# A nanobody interface with a Bacteroidota CYTH domain-containing protein

The target is a CYTH domain-containing protein from Bacteroidota.

Target sequence: MEVNDLKSYLKLEIIWRDEHMFELKVTASNKRFSGTTEVYDTSESLYNFAQKLIGFPKDDKQLMYELGKQNGYAFCSLKFYCIDGFGKIGVHIILEDNVNTEFRNEEKSKVKFEIIVEPAAIDNFQKNLLDLSNKQKGIALLYGNDNRLIN

Starting nanobody, numbered sequentially rather than by an antibody scheme: AVQLQASGGGFVQPGGSLRLSCAASGFTNLLAAMGWFRQAPGKEREFVSAIFLTLGFTYYADSVKGRFTISRDNSKNTVYLQMNSLRAEDTATYYCAAVLRYRGLAESDYDYWGQGTQVTVSS

Predicted starting complex, target first:
């Protein structure tokens, strides 16, 4: 599934699996910077994350989902929170890709930025995440409006 | 680079036990998995066991299930292979292996290899 590069987005795709776990390709863009990494997760962990997004931010003010290890082979941190009283939700994204960089620190890559999304986009995303966790294949995609409140 | 040091091999009678250790050094924070392969004289190297370091999932060849247990220390830089109920067919050189991105259990899926440690099971 191709993404609309004219929008901010977060995309999770299962690209490999075995009897215990699967590998997620995580791609994100705020239209100025983008990054990709691959991390491992389980159906239970992904399911629990998706369940916490149901009705967000109704009961919780923030949510975190982290995979991999900071400064390890790869890392993914997603933090969801309310920005203002108009329903805007911030998603703070950190992705690290350090596989095959043991010889040169300069080959390590990291992105860190926010995208801004609406609750309706979260509702669609959590449904896609539930499907992803149950089928252990496919894509979940979250589109954003911008990386700044004024637009 | 990652360096792997295997130890714990030796001579044991059938039905006995041995515990192998593999210590990783170097860029160990980049490792996704570690495992064990073995090679008997005149045979191809075969998969024995592996562990995915961050989540702790373990994998075993059918020939060793129920007899061998792979584990890791708290630092995740050392893995162990507890080998119980040893048989003559377990005689081999045992190699520790490691990988930065885990995609399978085949020899070709591993990037780093230790020198090996000899296990001999004979009466």

All structures and binding outcomes here are computed predictions, with no experimental measurements behind them.

## CDR1 and CDR3 near target Glu102

Relative to the parent, meaning the best design so far, the Leu30Tyr variant does essentially nothing to predicted binding. In the binder's CDR1, Leu30 rests against target Gly72 and Glu102. Tyrosine keeps the Gly72 contact and exchanges Glu102 for target Tyr73, apparently an even trade. The starting design remains the parent.

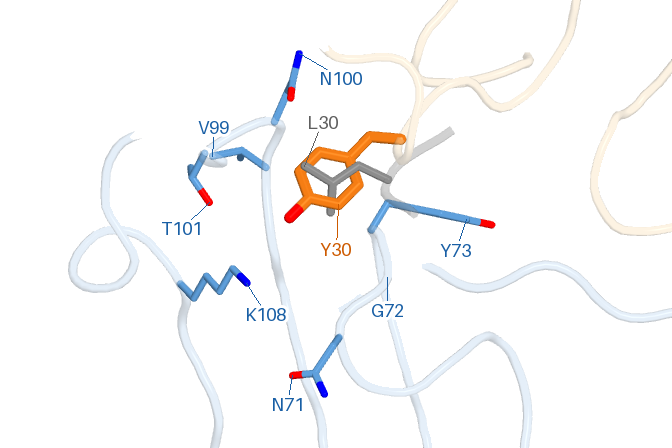
Leu30Tyr, with the old side chain in gray, the new one in orange, and target residues including Asn71, Gly72 and Tyr73 in blue. Here and below, any dashes link polar atoms that lie close in one sampled model; the text follows the consensus of the predictions, so the two can differ.

The Tyr112Asn variant, in CDR3, is predicted to bind about as strongly as the parent. Binder Tyr112 donates a hydrogen bond to target Glu102, whereas the shorter asparagine finds no lasting partner. Binder Leu30 also loses target Glu102, and binder Leu100 loses target Asn100. These contacts seem to contribute little, and the swap is not kept.

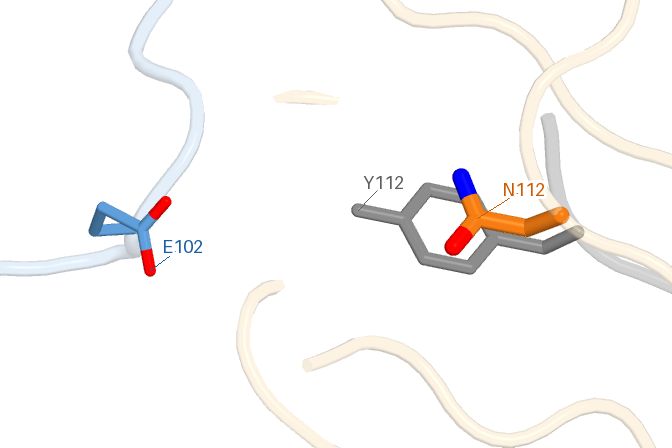
Tyr112Asn, shown with target Glu102.

## CDR2 at target His20, Met21 and Thr42

With Phe57Arg, predicted binding goes down sharply. The parent's Phe57 lies against target His20, Met21 and Thr42, but the variant cannot be placed on the target with confidence, so its contacts are unknown. A flexible, charged side chain is presumably a poor substitute for a flat, nonpolar ring here. The parent keeps Phe57.

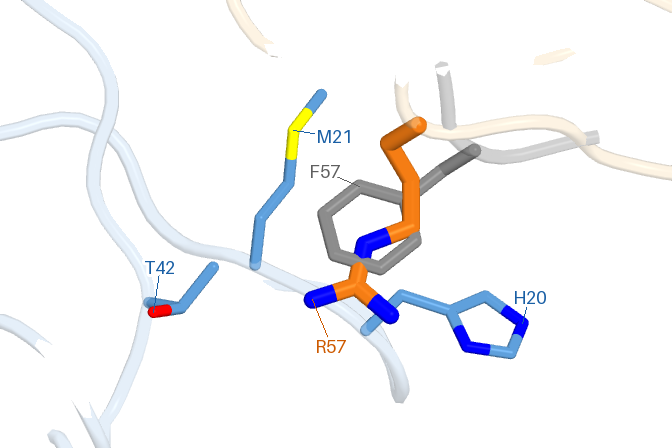
Phe57Arg, shown with target His20, Met21 and Thr42.

Phe57Tyr appears detrimental to modelled binding, though less so than arginine. Tyrosine still meets target His20 but loses Met21 and Thr42. It differs from phenylalanine only by a hydroxyl, which takes up room and is costly to remove from water. Together, these swaps suggest that the patch prefers a ring without a polar tip. Phe57 stays.

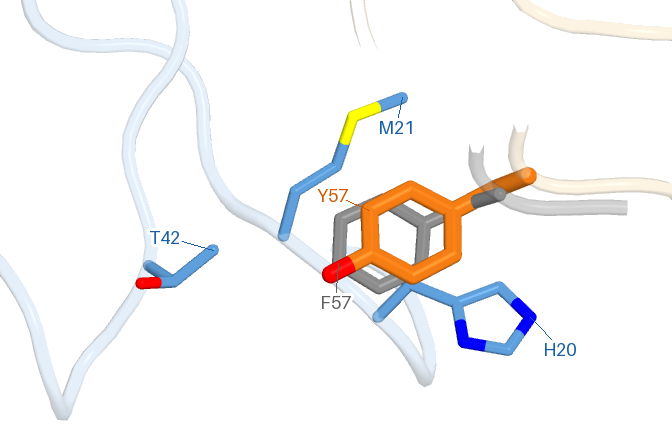
Phe57Tyr beside target His20, Met21 and Thr42.

## Contacts across CDR1, CDR3 and CDR2

Leu30Thr, within CDR1, has a neutral influence on predicted binding. The smaller threonine gives up leucine's packing against target Gly72 and Glu102 and only grazes target Tyr73. Since neither enlarging nor shrinking this side chain matters much, it probably bears little of the load. The parent is unchanged.

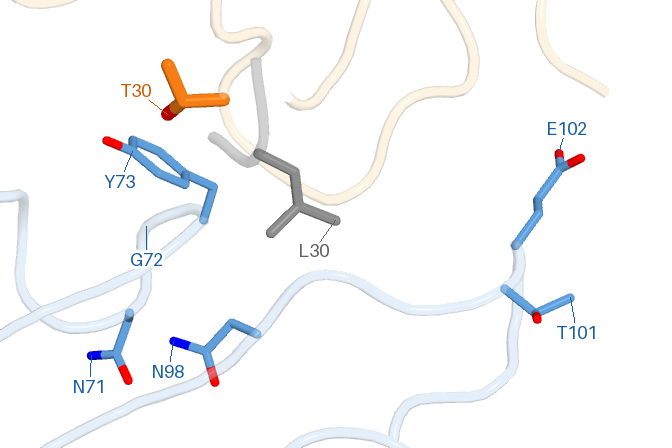
Leu30Thr, with target residues including Gly72, Tyr73 and Glu102.

Applied to the parent, Gly104Val disfavors computed binding. Gly104 in CDR3 lightly brushes target Trp16, while valine makes no persistent contact. The effects spread: binder Arg101 loses its salt bridge to target Glu23, and binder Leu30 and Leu100 lose target Glu102 and Asn100, respectively.

Those same packing losses are tolerated in Tyr112Asn, which makes the salt bridge or the loop's shape the likelier cause. Glycine permits backbone angles that the branched valine does not, so the swap may distort CDR3. Gly104 is retained.

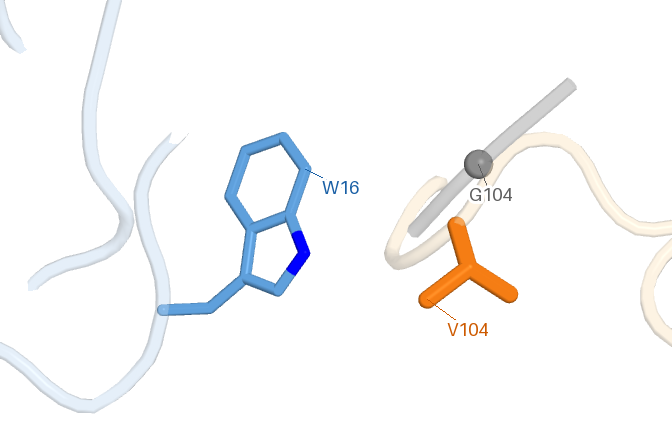
Gly104Val, shown with target Trp16.

What Tyr112Val does to predicted binding is essentially nothing. Valine cannot make tyrosine's hydrogen bond to target Glu102 and has no stable contact of its own. Binder Phe27 shifts from target Glu102 to Phe103, and binder Leu30 and Leu100 again lose target Glu102 and Asn100. With both polar and nonpolar replacements tolerated, the hydrogen bond looks dispensable, perhaps because water serves the glutamate equally well. The swap is not carried forward.

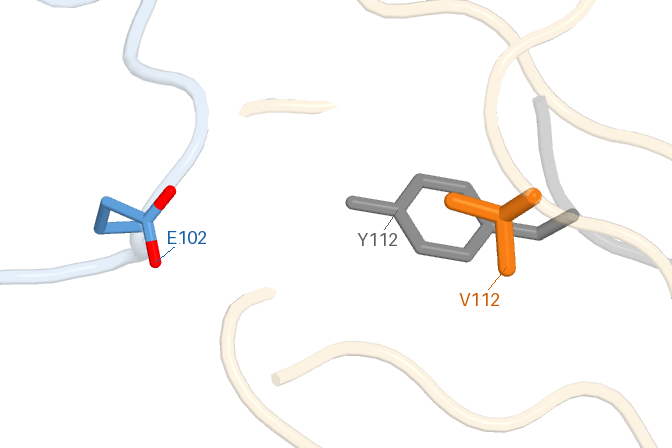
Tyr112Val, shown with target Glu102.

The Tyr59Phe variant is expected to bind less strongly. In CDR2, Tyr59 hydrogen-bonds to target Asp18 and lies along the loop formed by Asp18, Glu19 and His20. Without the hydroxyl, the ring keeps only His20, and binder Arg101 also loses its salt bridge to target Glu38. New packing of binder Leu55 on target Met21 and of binder Tyr102 on target Tyr40 does not compensate, so Tyr59 stays.

Compare binder position 57, where adding a hydroxyl is unfavorable. At position 59 the hydroxyl has a carboxylate partner, which plausibly holds the ring in place.

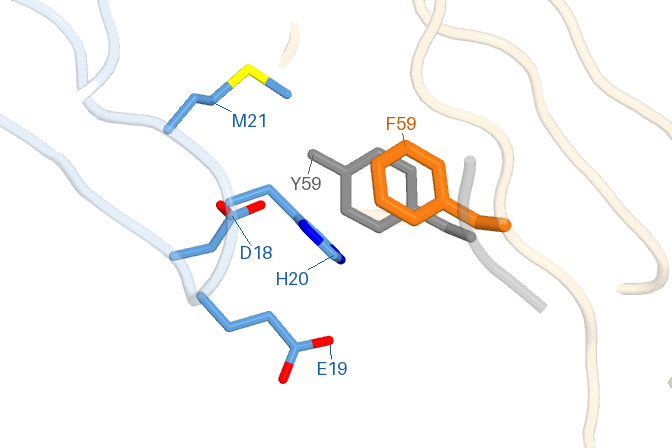
Tyr59Phe beside target Asp18, Glu19, His20 and Met21.

## Around target Tyr73 and the margins of the interface

With Thr54Asp, predicted binding goes up. Thr54 in CDR2 only skims target Tyr73, whereas aspartate forms a hydrogen bond with it. A carboxylate is a good acceptor for a tyrosine hydroxyl, so the gain probably comes from turning a marginal contact into a specific one. This variant becomes the parent.

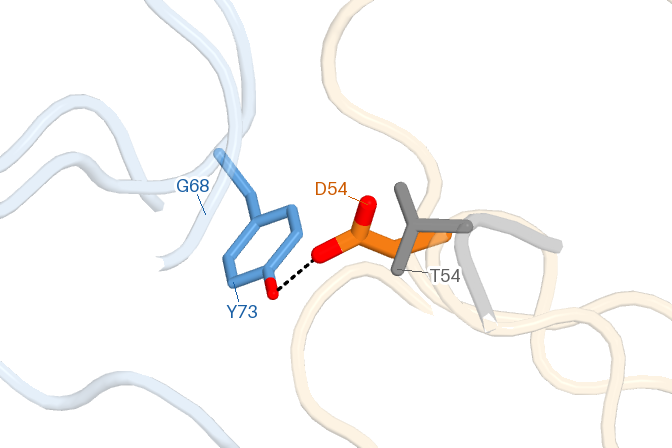
Thr54Asp, shown with target Gly68 and Tyr73.

Leu31Ile appears inconsequential for modelled binding. Leu31 in CDR1 has only a glancing contact with target Tyr73, and isoleucine has no consistent contact at all. Moving the branch point of a side chain so little engaged would be expected to matter little. The parent keeps Leu31.

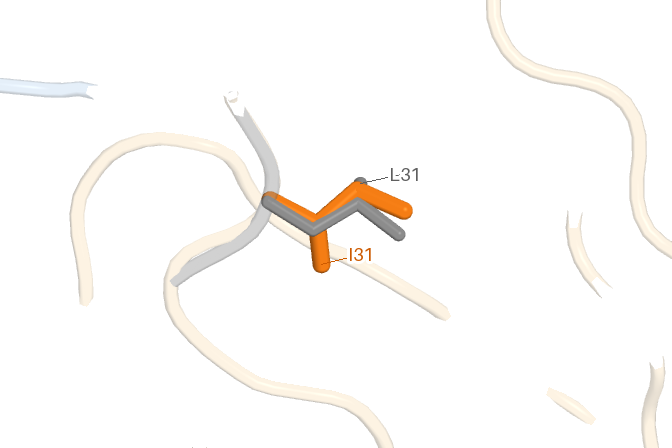
Leu31Ile, with no target residue close enough to draw.

Leu105Asn, within CDR3, favors predicted binding to the target. Neither leucine nor asparagine holds a contact with the target, so the contacts do not explain the result. A polar residue might better suit the loop's shape or its exposure to water, but that is conjecture. Asn105 joins Asp54 in the new parent.

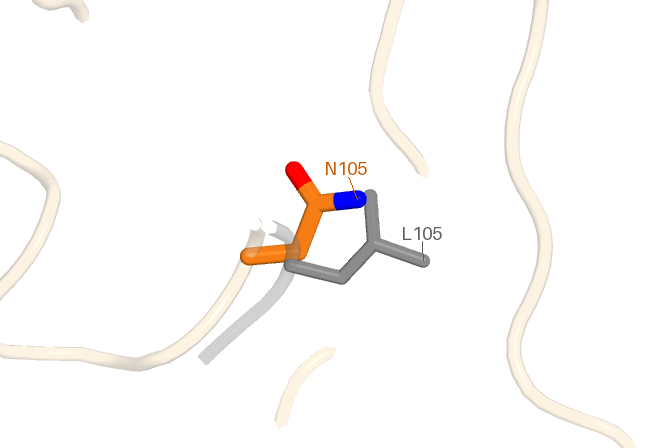
Leu105Asn, with no target residue near enough to be shown.

Applied to this parent, Phe52Leu disfavors computed binding. The ring of Phe52 in CDR2 spans target Met21 and Tyr40, while leucine reaches only Met21. The hydrogen bond from binder Asp54 to target Tyr73 disappears as well. Leucine is still hydrophobic, so the position seems to need the breadth of a ring to connect the target's loop with its strand. Phe52 stays.

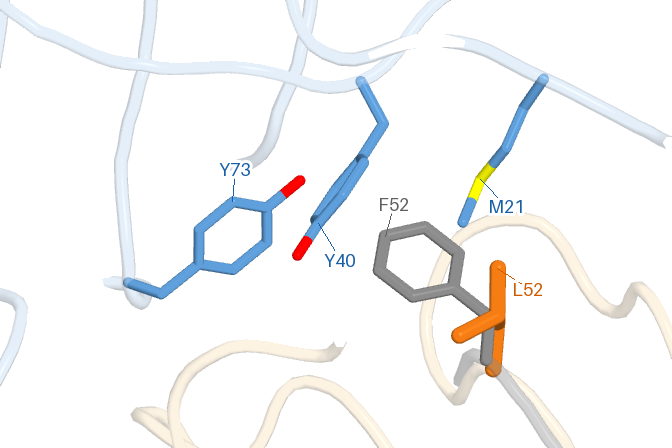
Phe52Leu among target Met21, Tyr40 and Tyr73.

## CDR1 along target Asn71 to Tyr73

What the Asn29Arg variant does to predicted binding is reduce it. Binder Asn29 hydrogen-bonds to the backbone of target Asn71, whereas arginine merely brushes Asn71 and Gly72. A salt bridge appears between binder Asp54 and target Lys69 without rescuing the variant. Hydrogen bonds to a backbone demand precise geometry, which the short amide probably supplies better than the long arginine. Asn29 is retained.

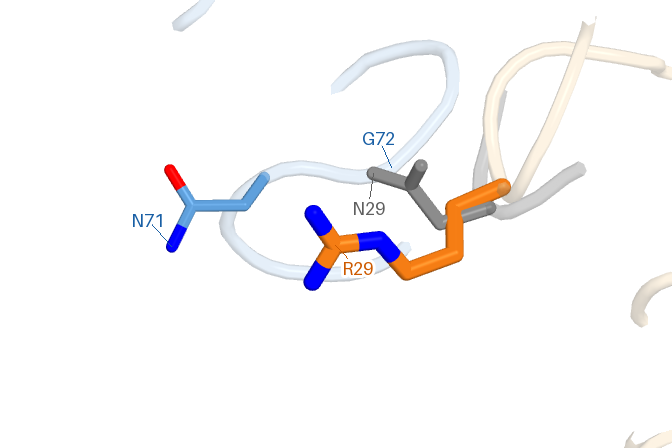
Asn29Arg beside target Asn71 and Gly72.

The Leu30Trp variant is predicted to bind about as strongly as the parent. In the current parent, Leu30 rests on target Gly72 alone. Tryptophan extends this to target Asn98, Asn100 and Lys108, and binder Asn29 gains a backbone-to-backbone hydrogen bond with target Tyr73. The broader contact brings no clear benefit, in keeping with the indifference of position 30 to tyrosine and threonine. The swap is not kept.

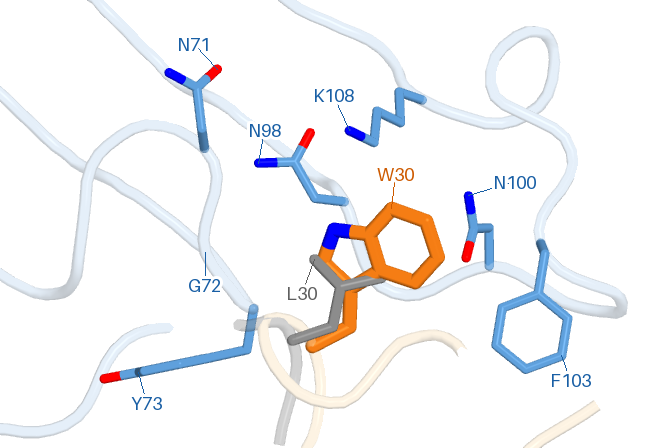
Leu30Trp, with target residues including Gly72, Asn98, Asn100 and Lys108.

With Ala32Thr, modelled binding goes up. Binder Ala32 scarcely reaches target Tyr73, while the larger threonine settles against it, plausibly filling a small gap. Meanwhile binder Leu30 leaves target Gly72, and binder Asp54 loses its hydrogen bond to Tyr73. That bond is therefore not required in this setting, and direct packing may be another way of engaging the same tyrosine. Thr32 is carried forward with Asp54 and Asn105.

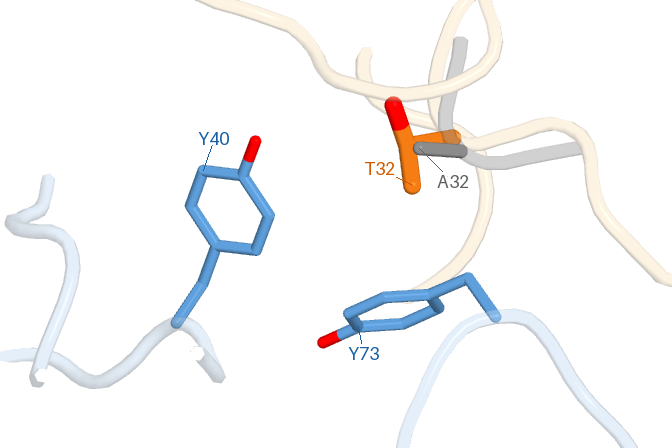
Ala32Thr, shown with target Tyr40 and Tyr73.

## CDR3 and CDR2 along target Trp16 to Met21

Tyr102Met appears inconsequential for predicted binding. Tyr102 in CDR3 leans on target Trp16 and Met21 and makes a backbone hydrogen bond to target Tyr40. Methionine loses the packing but preserves the bond, which suggests that backbone placement matters more here than the ring does. The parent keeps Tyr102.

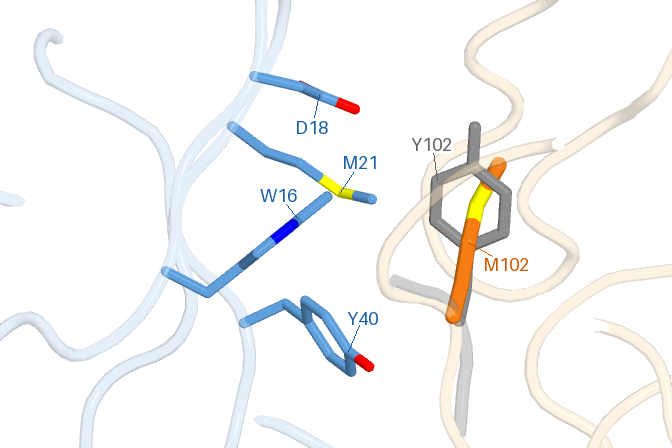
Tyr102Met among target Trp16, Asp18, Met21 and Tyr40.

Tyr59Gln, within CDR2, disfavors predicted binding. Glutamine keeps the contact with target His20 but loses the hydrogen bond to Asp18 and the packing on Asp18 and Glu19. The neighboring binder Thr58 also loses its backbone hydrogen bond to His20. Elsewhere, binder Thr32 gains target Tyr40, and binder Asp54 both bonds to and packs against target Tyr73, yet this is not enough.

Phenylalanine offers a ring without a polar group, and glutamine a polar group without a ring. Position 59 seems to need both, and Tyr59 stays.

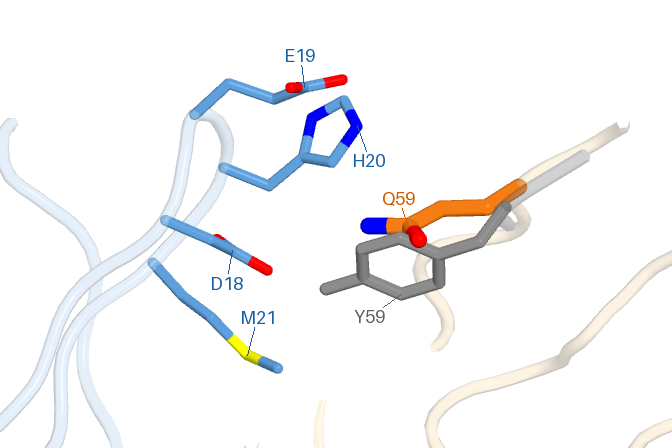
Tyr59Gln beside target Asp18, Glu19, His20 and Met21.

## The whole interface

The best design overall is Ala32Thr/Thr54Asp/Leu105Asn, which is predicted to bind far better than the start and has a confidently modelled interface.

Final sequence: AVQLQASGGGFVQPGGSLRLSCAASGFTNLLTAMGWFRQAPGKEREFVSAIFLDLGFTYYADSVKGRFTISRDNSKNTVYLQMNSLRAEDTATYYCAAVLRYRGNAESDYDYWGQGTQVTVSS

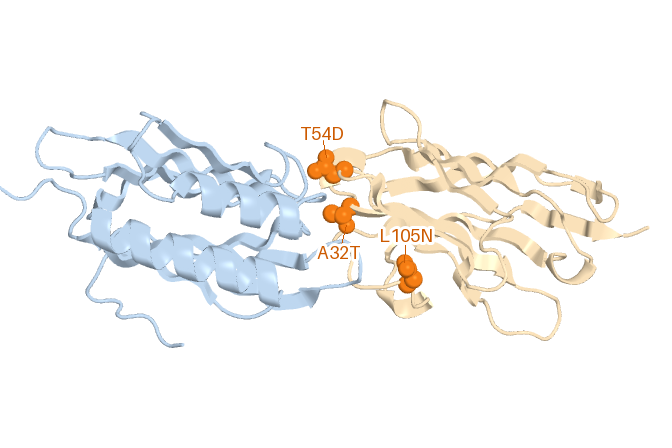
The final complex, with the target in pale blue, the binder in pale orange, and the side chains of Ala32Thr/Thr54Asp/Leu105Asn as orange spheres.

The predictions favor an aromatic CDR2 face against the target's Asp18 to Met21 loop and its neighbors. Binder position 57 prefers phenylalanine against target His20, Met21 and Thr42, and binder position 52 prefers phenylalanine across target Met21 and Tyr40. Binder position 59 prefers tyrosine, with its hydroxyl directed at target Asp18.

In the modelled CDR3, Arg101 forms salt bridges with target Glu23 and Glu38, while binder Arg103 pairs with Glu23 and lies against target Trp16. Neither arginine is swapped, so the case for positive charge rests on their contacts. The predictions also favor glycine at binder position 104 and, for unclear reasons, asparagine over leucine at 105.

Near target Asn71 to Tyr73, short polar binder residues are favored: Asn29 for a hydrogen bond to the target backbone, Thr32 for packing, and Asp54, although its hydrogen bond is absent from the final model. Binder positions 30, 31, 102 and 112 tolerate the swaps tried without clear gain. The predictions argue against arginine at 29, valine at 104, a smaller side chain at 52, loss of either the ring or the hydroxyl at 59, and added polarity at 57, above all the charge of arginine.